# Reshaping a minibinder against a four-helix bundle protein

A phenylalanine, the larger hydrophobic landmark of its helix, sat at the chosen site on a four helix bundle protein from unclassified Bacteroidota. Prolines and aliphatic side chains surrounded it, and charged residues lay further along the surface. A 63-residue minibinder covered this site with its first helix.

Target sequence: MSELRPRTKRFAVAIFRFCDALPEGPSVRVIRRQLMRSASSIGANYRAACHARSRAEFLSKMSVAEEEADETEYWLELLDELDHAPEVPLSKLRDEAHQITSMIIASIKTARKEQ

Starting binder: MTQDEYELEFIIGIYVAQKRGDREALERYLRALEEAIEAEVRAGRDARGFREIREYLRAYLAR

The two are predicted to dock like this:
Amino acid sequence: MSELRPRTKRFAVAIFRFCDALPEGPSVRVIRRQLMRSASSIGANYRAACHARSRAEFLSKMSVAEEEADETEYWLELLDELDHAPEVPLSKLRDEAHQITSMIIASIKTARKEQ
Amino acid sequence: MTQDEYELEFIIGIYVAQKRGDREALERYLRALEEAIEAEVRAGRDARGFREIREYLRAYLAR
């Protein structure tokens, strides 16, 4: 299992590369911007959680990372429904986003149990 | 990196290279896939995902 900090960074890079290759268009332009923001925010908030000075701060930052991961999945779903990118790269990105979300949720559950 | 992470890198890299018409990069990805498949087989691990990507890329390059 890969460490989440480098994994979320690699995911953001993959999203940026994918977005740079998307076609032009007004709906694509909106989605691309939002997708790049939300995907990169996952890792940024996870990194902030790693530097948290309390369990409450950790949970707060992890909750934001979870929200950004869910939003990232939403933008990928829109690209799929609007048929703006091929199925294979989209589904692989959605799978990775889902795995990252699951790891974040598991970390939140563990931190809550430890009080 | 997990196998899923390597597959994502291959898939995104190939997609970008296809959009740019960069046949040289696609050939490099094909060679890297062959090496990855050999490494997984040598380690006794399942290489199905890498083989599927390889077959897709081979079909694309044959055009």

All structures and binding effects described here were computed, and only experiments could confirm them.

The binder's L8, I11, I12 and Y15 lay along a strip formed by the target's A14, F18, A21, P86, V88, P89 and L93. The binder's D4, E5 and E7 paired with the target's R7, R10 and K92. Each variant was built on the current lead, the best design up to that point, and compared with it. Substitutions always refer to the binder.

## E7A

E7A seemed to hurt predicted binding. The binder's E7 had formed a salt bridge with the target's K92, which alanine has neither the charge nor the reach to make. The variant could not be placed reliably on the target, but losing that pairing was a plausible cause.

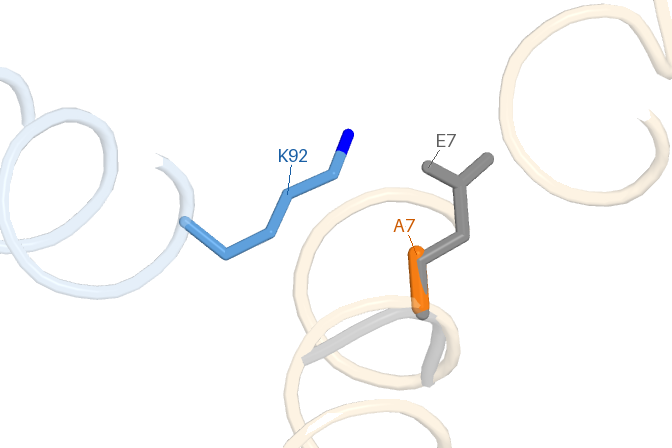
E7A near the target's K92, with the old side chain in gray, the new one in orange and target residues in blue. Only one of the repeated predictions is pictured each time, with dashes for its possible hydrogen bonds; the discussion ignores those that don't recur across predictions.

## E5P + Y15W

In the E5P + Y15W variant, the modelled interaction was greatly weakened, and its geometry became uncertain. The binder's E5 had paired with the target's R7 and R10, while Y15 rested against the target's F18, A21, P86 and P89. Proline removes a charge and can distort a helix, and tryptophan needs more room than tyrosine. Either could have been responsible.

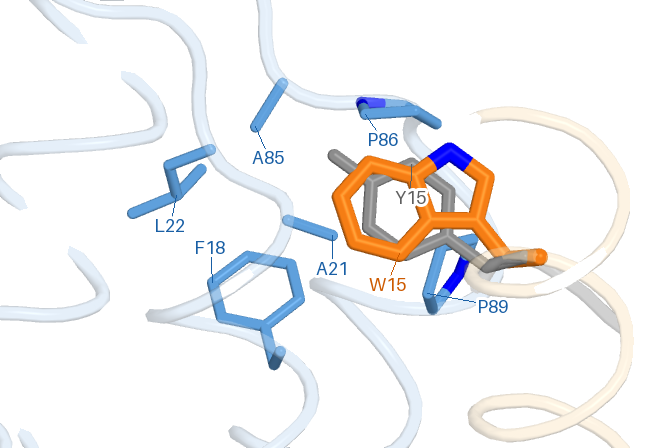
Y15W among the target's F18, A21, P86 and P89.

## D4N

D4N yielded a binder predicted to be about equivalent to the current lead, and was not kept. Aspartate had made a salt bridge to the target's K92 and a hydrogen bond to its Q99. Asparagine instead hydrogen-bonded to the target's K92 and E96, suggesting that a neutral polar group could serve here too.

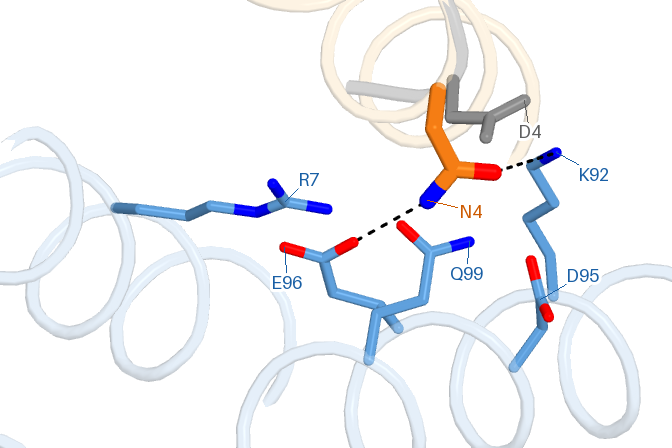
D4N near the target's K92, E96 and Q99.

## K19R

The K19R complex was predicted to bind more tightly than the current lead. Lysine had simply leaned on the target's A21. Arginine kept that contact and added a hydrogen bond to the same residue's backbone, probably helped by its long reach and multiple donor groups. Although the binder's I12 lost touch with the target's P89, this variant became the lead.

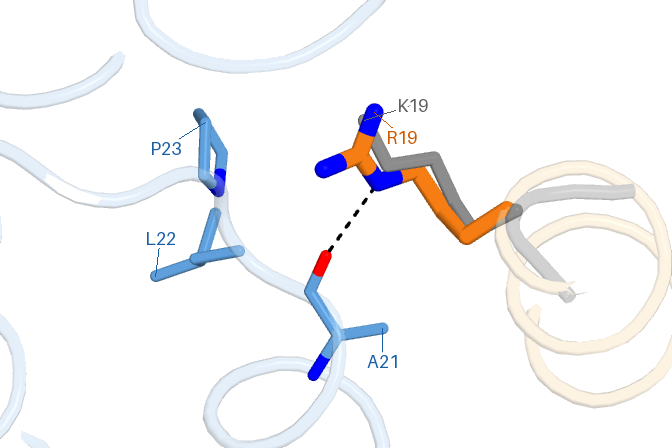
K19R beside the target's A21, L22 and P23.

## V16W

The V16W variant was predicted to engage the target far less strongly than the current lead did. Valine had sat against the target's R17, and no dependable arrangement emerged with tryptophan. The large indole ring may not have fitted between the helices.

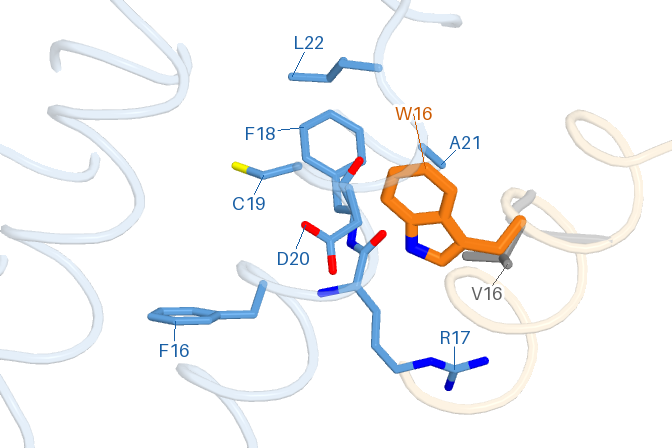
V16W, overlaid on the earlier design's pose, near the target's R17, F18 and A21.

## T2K + E5D + I12M

T2K + E5D + I12M seemed to hurt computed binding badly, leaving the binding mode unresolved. In the lead, the binder's T2 backbone and E5 had hydrogen-bonded to the target's S2, E5 had paired with its R7 and R10, and I12 had touched its F18 and L93. Aspartate shortens an acid's reach, methionine trades a branched shape for a flexible one, and lysine adds positive charge near arginines. Their effects could not be separated.

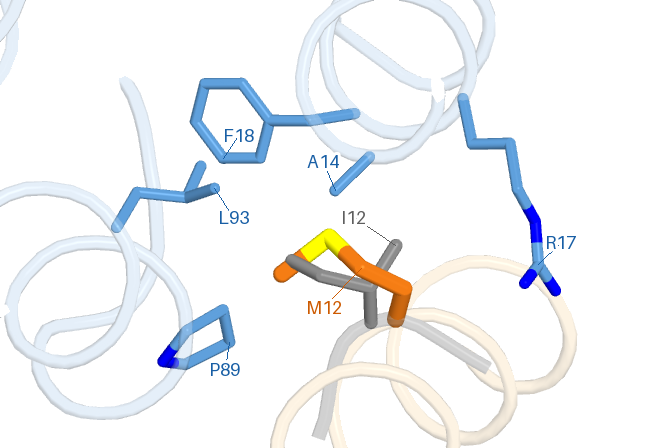
I12M facing the target's A14, F18 and L93.

## Y15H

With Y15H, the predicted interaction was severely weakened, and no trustworthy complex was obtained. The binder's tyrosine had nestled among the target's F18, A21, P86 and P89. Histidine is also aromatic, but it is smaller and its ring is polar, which probably suited these nonpolar neighbors poorly.

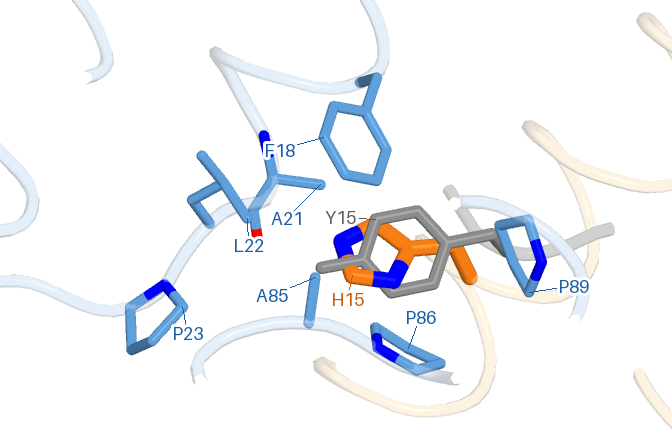
Y15H among the target's F18, A21, P86 and P89.

## E9Y + G13D

E9Y + G13D yielded a much looser binder in the prediction, with no well-defined placement. The binder's E9 had only grazed the target's R10, and G13 its R17. Such light contacts did not explain the result, although either larger side chain might have crowded the interface.

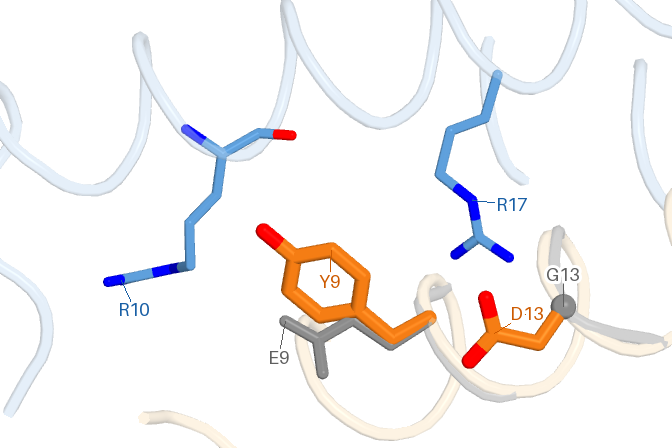
E9Y + G13D, overlaid on the earlier design's pose, near the target's R10 and R17.

## Q3K + I11L

The Q3K + I11L complex was expected to bind more tightly than the current lead, and replaced it. Binder position 3 made no lasting contact before or after, and leucine met the same target residues as isoleucine: V88, P89 and K92. Elsewhere, the binder's I12 reached the target's R17, and Y56, on the third helix, reached its V88. A subtle reseating may have helped, but neither substitution could be credited alone.

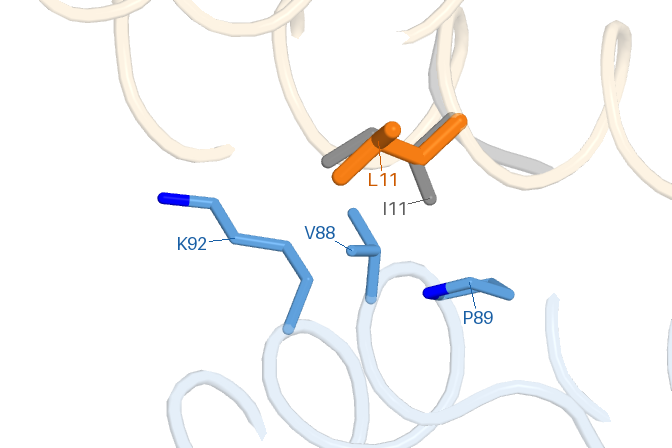
I11L against the target's V88, P89 and K92.

## Y56F

The Y56F variant engaged the target less strongly in the model than the current lead did. Tyrosine had touched the target's V88, whereas phenylalanine found no consistent partner. The binder's L11 also lost the target's P89, and I12 lost its R17. The hydroxyl may have supplied reach that helped seat the binder.

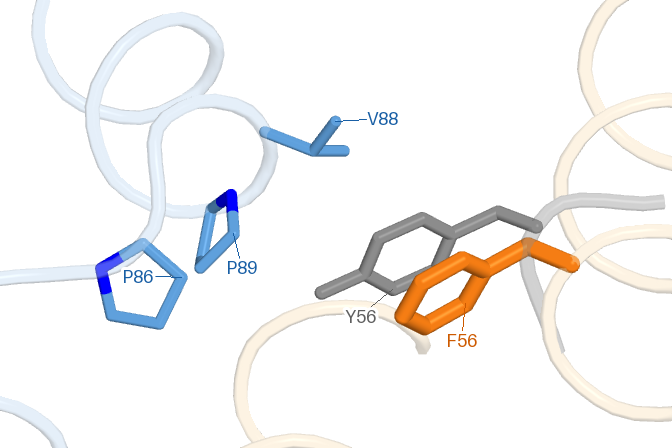
Y56F near the target's P86, V88 and P89.

## L11V + R19K

L11V + R19K appeared to hurt predicted binding. Valine retained leucine's contacts with the target's V88, P89 and K92, but lysine gave up arginine's hydrogen bond to the target's A21 backbone and its contact with P23. The binder's D4 and I12 also parted from the target's K92 and R17, respectively. This pair alone could not show which substitution was costly.

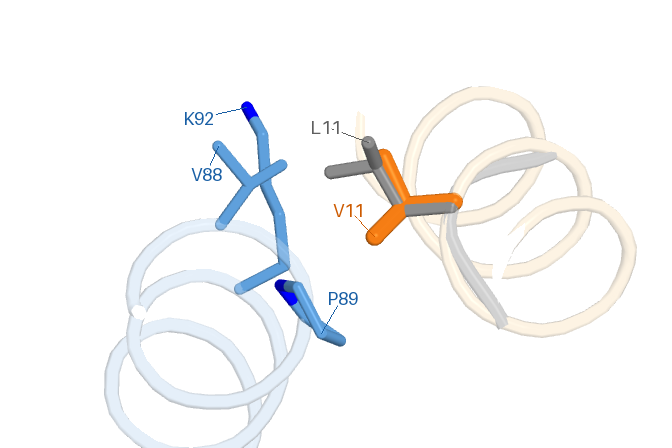
L11V beside the target's V88, P89 and K92.

## T2E + Y15G

In the T2E + Y15G variant, the computed interaction was drastically weakened, and the binder's position was in doubt. Its T2 had merely brushed the target's R7. Its Y15 had covered the target's F18, A21, P86 and P89 and, in this lead, hydrogen-bonded to the A21 backbone. Glycine removes the whole ring and favors helices poorly, making it the likelier cause, though it was not tested alone.

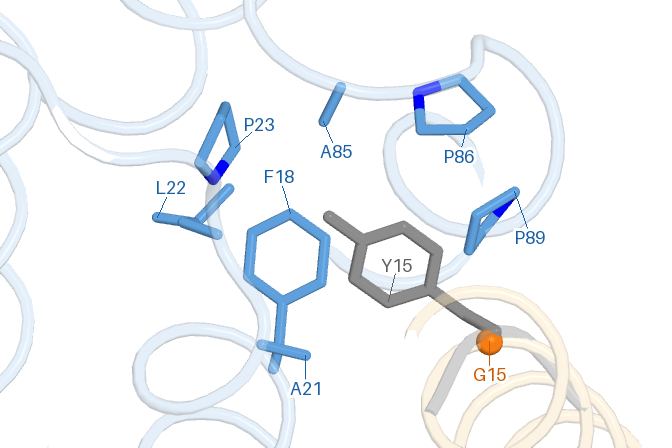
Y15G, overlaid on the earlier design's pose, near the target's F18, A21, P86 and P89.

## R19K

R19K, applied by itself, yielded a binder predicted to be looser than the current lead. Lysine still touched the target's A21 but lost the backbone hydrogen bond and the P23 contact. Since both residues are positive, arginine's advantage probably lay in its guanidinium group. This substitution could also have accounted for the decline with L11V + R19K.

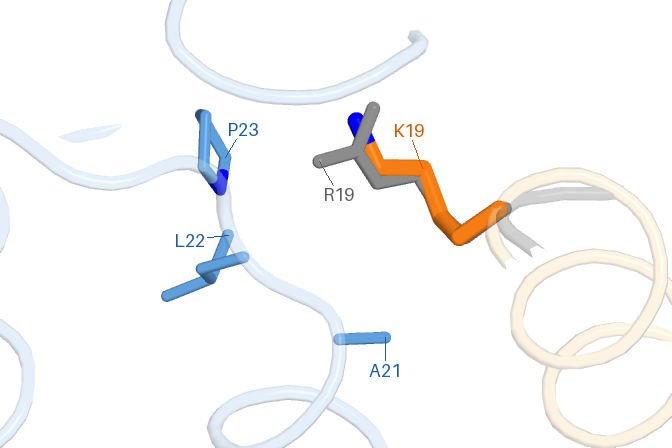
R19K beside the target's A21, L22 and P23.

## L8I

The L8I complex was predicted to bind far less tightly than the current lead and could not be modelled with confidence. Leucine had fitted against the target's K92, L93 and E96. Isoleucine has the same volume but branches closer to the backbone, so this spot appeared sensitive to shape as well as hydrophobicity.

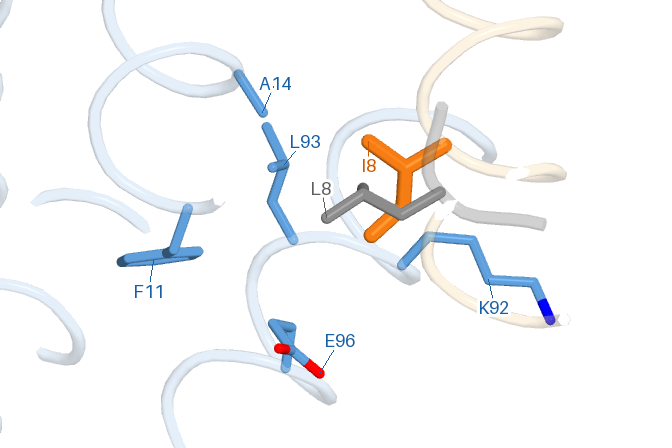
L8I near the target's A14, K92, L93 and E96.

## Y15F

The Y15F variant was predicted to engage the target more strongly than the current lead did, and was carried forward. Phenylalanine kept the contacts with the target's F18, A21, P86 and P89 while giving up the hydrogen bond to the A21 backbone. That bond may not have repaid the cost of taking a hydroxyl out of water. Together with Y15H, this suggested a preference for a nonpolar ring.

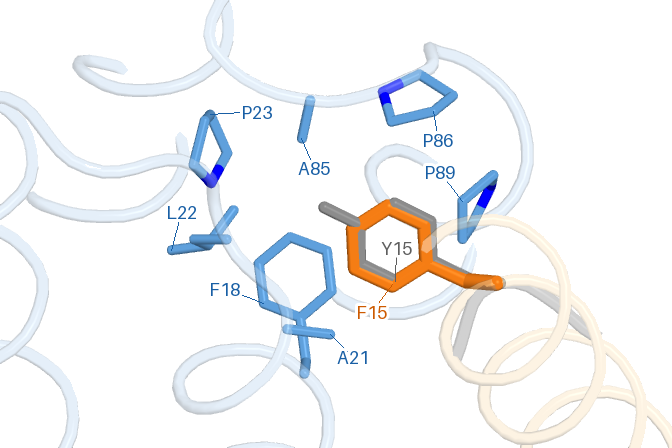
Y15F among the target's F18, A21, P86 and P89.

## A25L

A25L seemed not to matter for predicted binding, and the lead stayed unchanged. The position lay on the binder's second helix, where neither alanine nor leucine made sustained contact with the target.

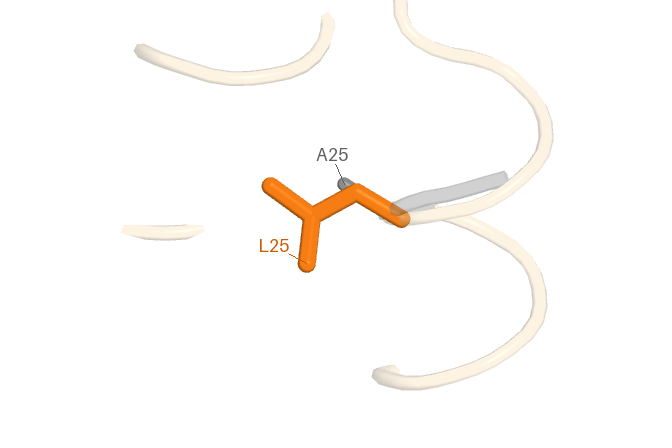
A25L, with no target residue close enough to be drawn.

## V16M + Y56M

With V16M + Y56M, the modelled interaction was much weakened. The binder's M16 kept the target's R17 and added its A21, while M56 still touched the target's V88. The binder's I12 gained the target's A14, but D4 lost its hydrogen bond to the target's Q99. These changes did not explain so large a decline, though both positions had already fared poorly with other replacements.

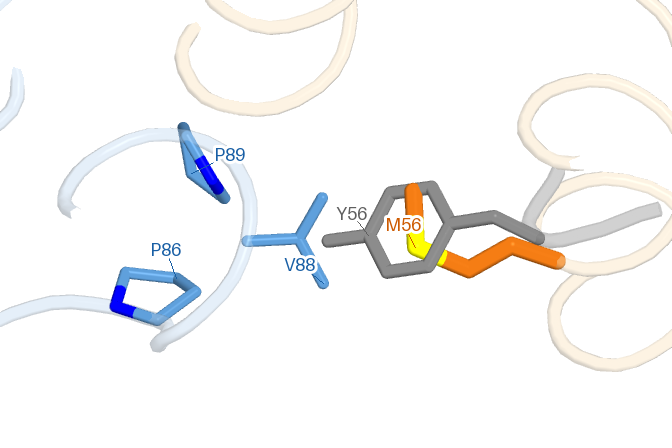
Y56M near the target's P86, V88 and P89.

## L11V + Q18M + A25L

L11V + Q18M + A25L yielded a binder predicted to be tighter, which became the lead. Valine kept the target's V88, P89 and K92, while binder positions 18 and 25 remained without steady partners. The binder's L8, I53 and Y56 gained the target's A14, K92 and P86, respectively, although D4 lost its salt bridge to K92.

The smaller valine may have let the third helix settle closer. A25L alone had been neutral, but the contributions within this combination remained unresolved.

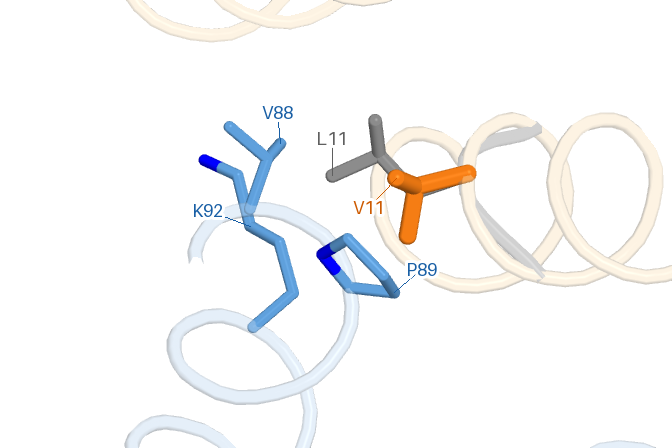
L11V against the target's V88, P89 and K92.

## G49E

The G49E complex was predicted to bind less tightly than the current lead. Glycine had lightly skimmed the target's K92, and glutamate formed a salt bridge with it. However, the binder's I53 lost that lysine and Y56 lost the target's P86. The added side chain may have nudged the third helix away, costing more than the new charge pair supplied.

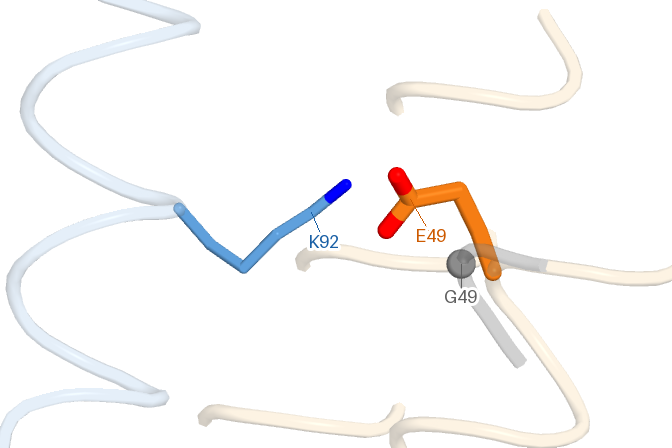
G49E beside the target's K92.

## The resulting design

The best design was the L11V + Q18M + A25L variant. Relative to the start, it carried Q3K + I11V + Y15F + Q18M + K19R + A25L. Its predicted binding was far better, and its interface was modelled with confidence.

Final binder: MTKDEYELEFVIGIFVAMRRGDRELLERYLRALEEAIEAEVRAGRDARGFREIREYLRAYLAR

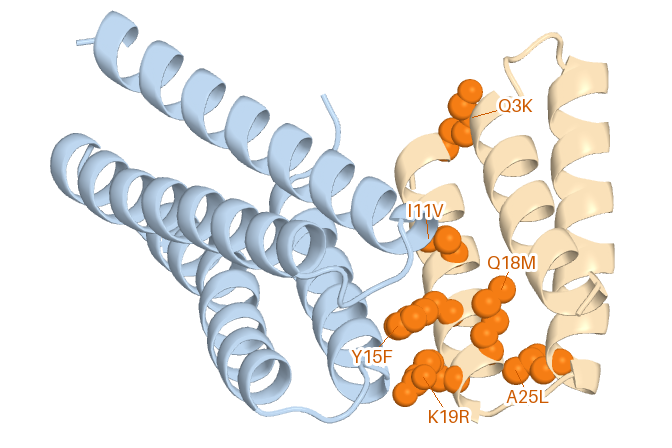
The whole final complex, with the target in pale blue, the binder in pale orange and side chains that differ from the start as orange spheres.

## What this target wants from a binder

The predictions favored a closely fitted hydrophobic stripe on the binder's first helix. Phenylalanine at position 15 suited the target's F18, A21, P86 and P89, and leucine at position 8 suited the surface around the target's L93. Binder position 11 accommodated isoleucine, leucine or valine against the target's V88, P89 and K92. The binder's I12 and V16 completed the stripe near the target's F18 and R17.

At the edges, the predictions favored arginine at binder position 19, reaching the target's A21 backbone, and glutamate at position 7, pairing with the target's K92. The binder's E5 stayed paired with the target's R10 but was never varied alone, while position 4 accepted aspartate or asparagine. On the third helix, tyrosine at position 56 was preferred beside the target's P86, V88 and P89, with E52 and I53 meeting the target's K92.

The predictions argued against a polar imidazole at binder position 15, branching near the backbone at 8, a bulky ring at 16 and glutamate at 49. Throughout, a new salt bridge or extra contact was no guarantee of better predicted binding, and the fit of the surrounding interface appeared to matter just as much.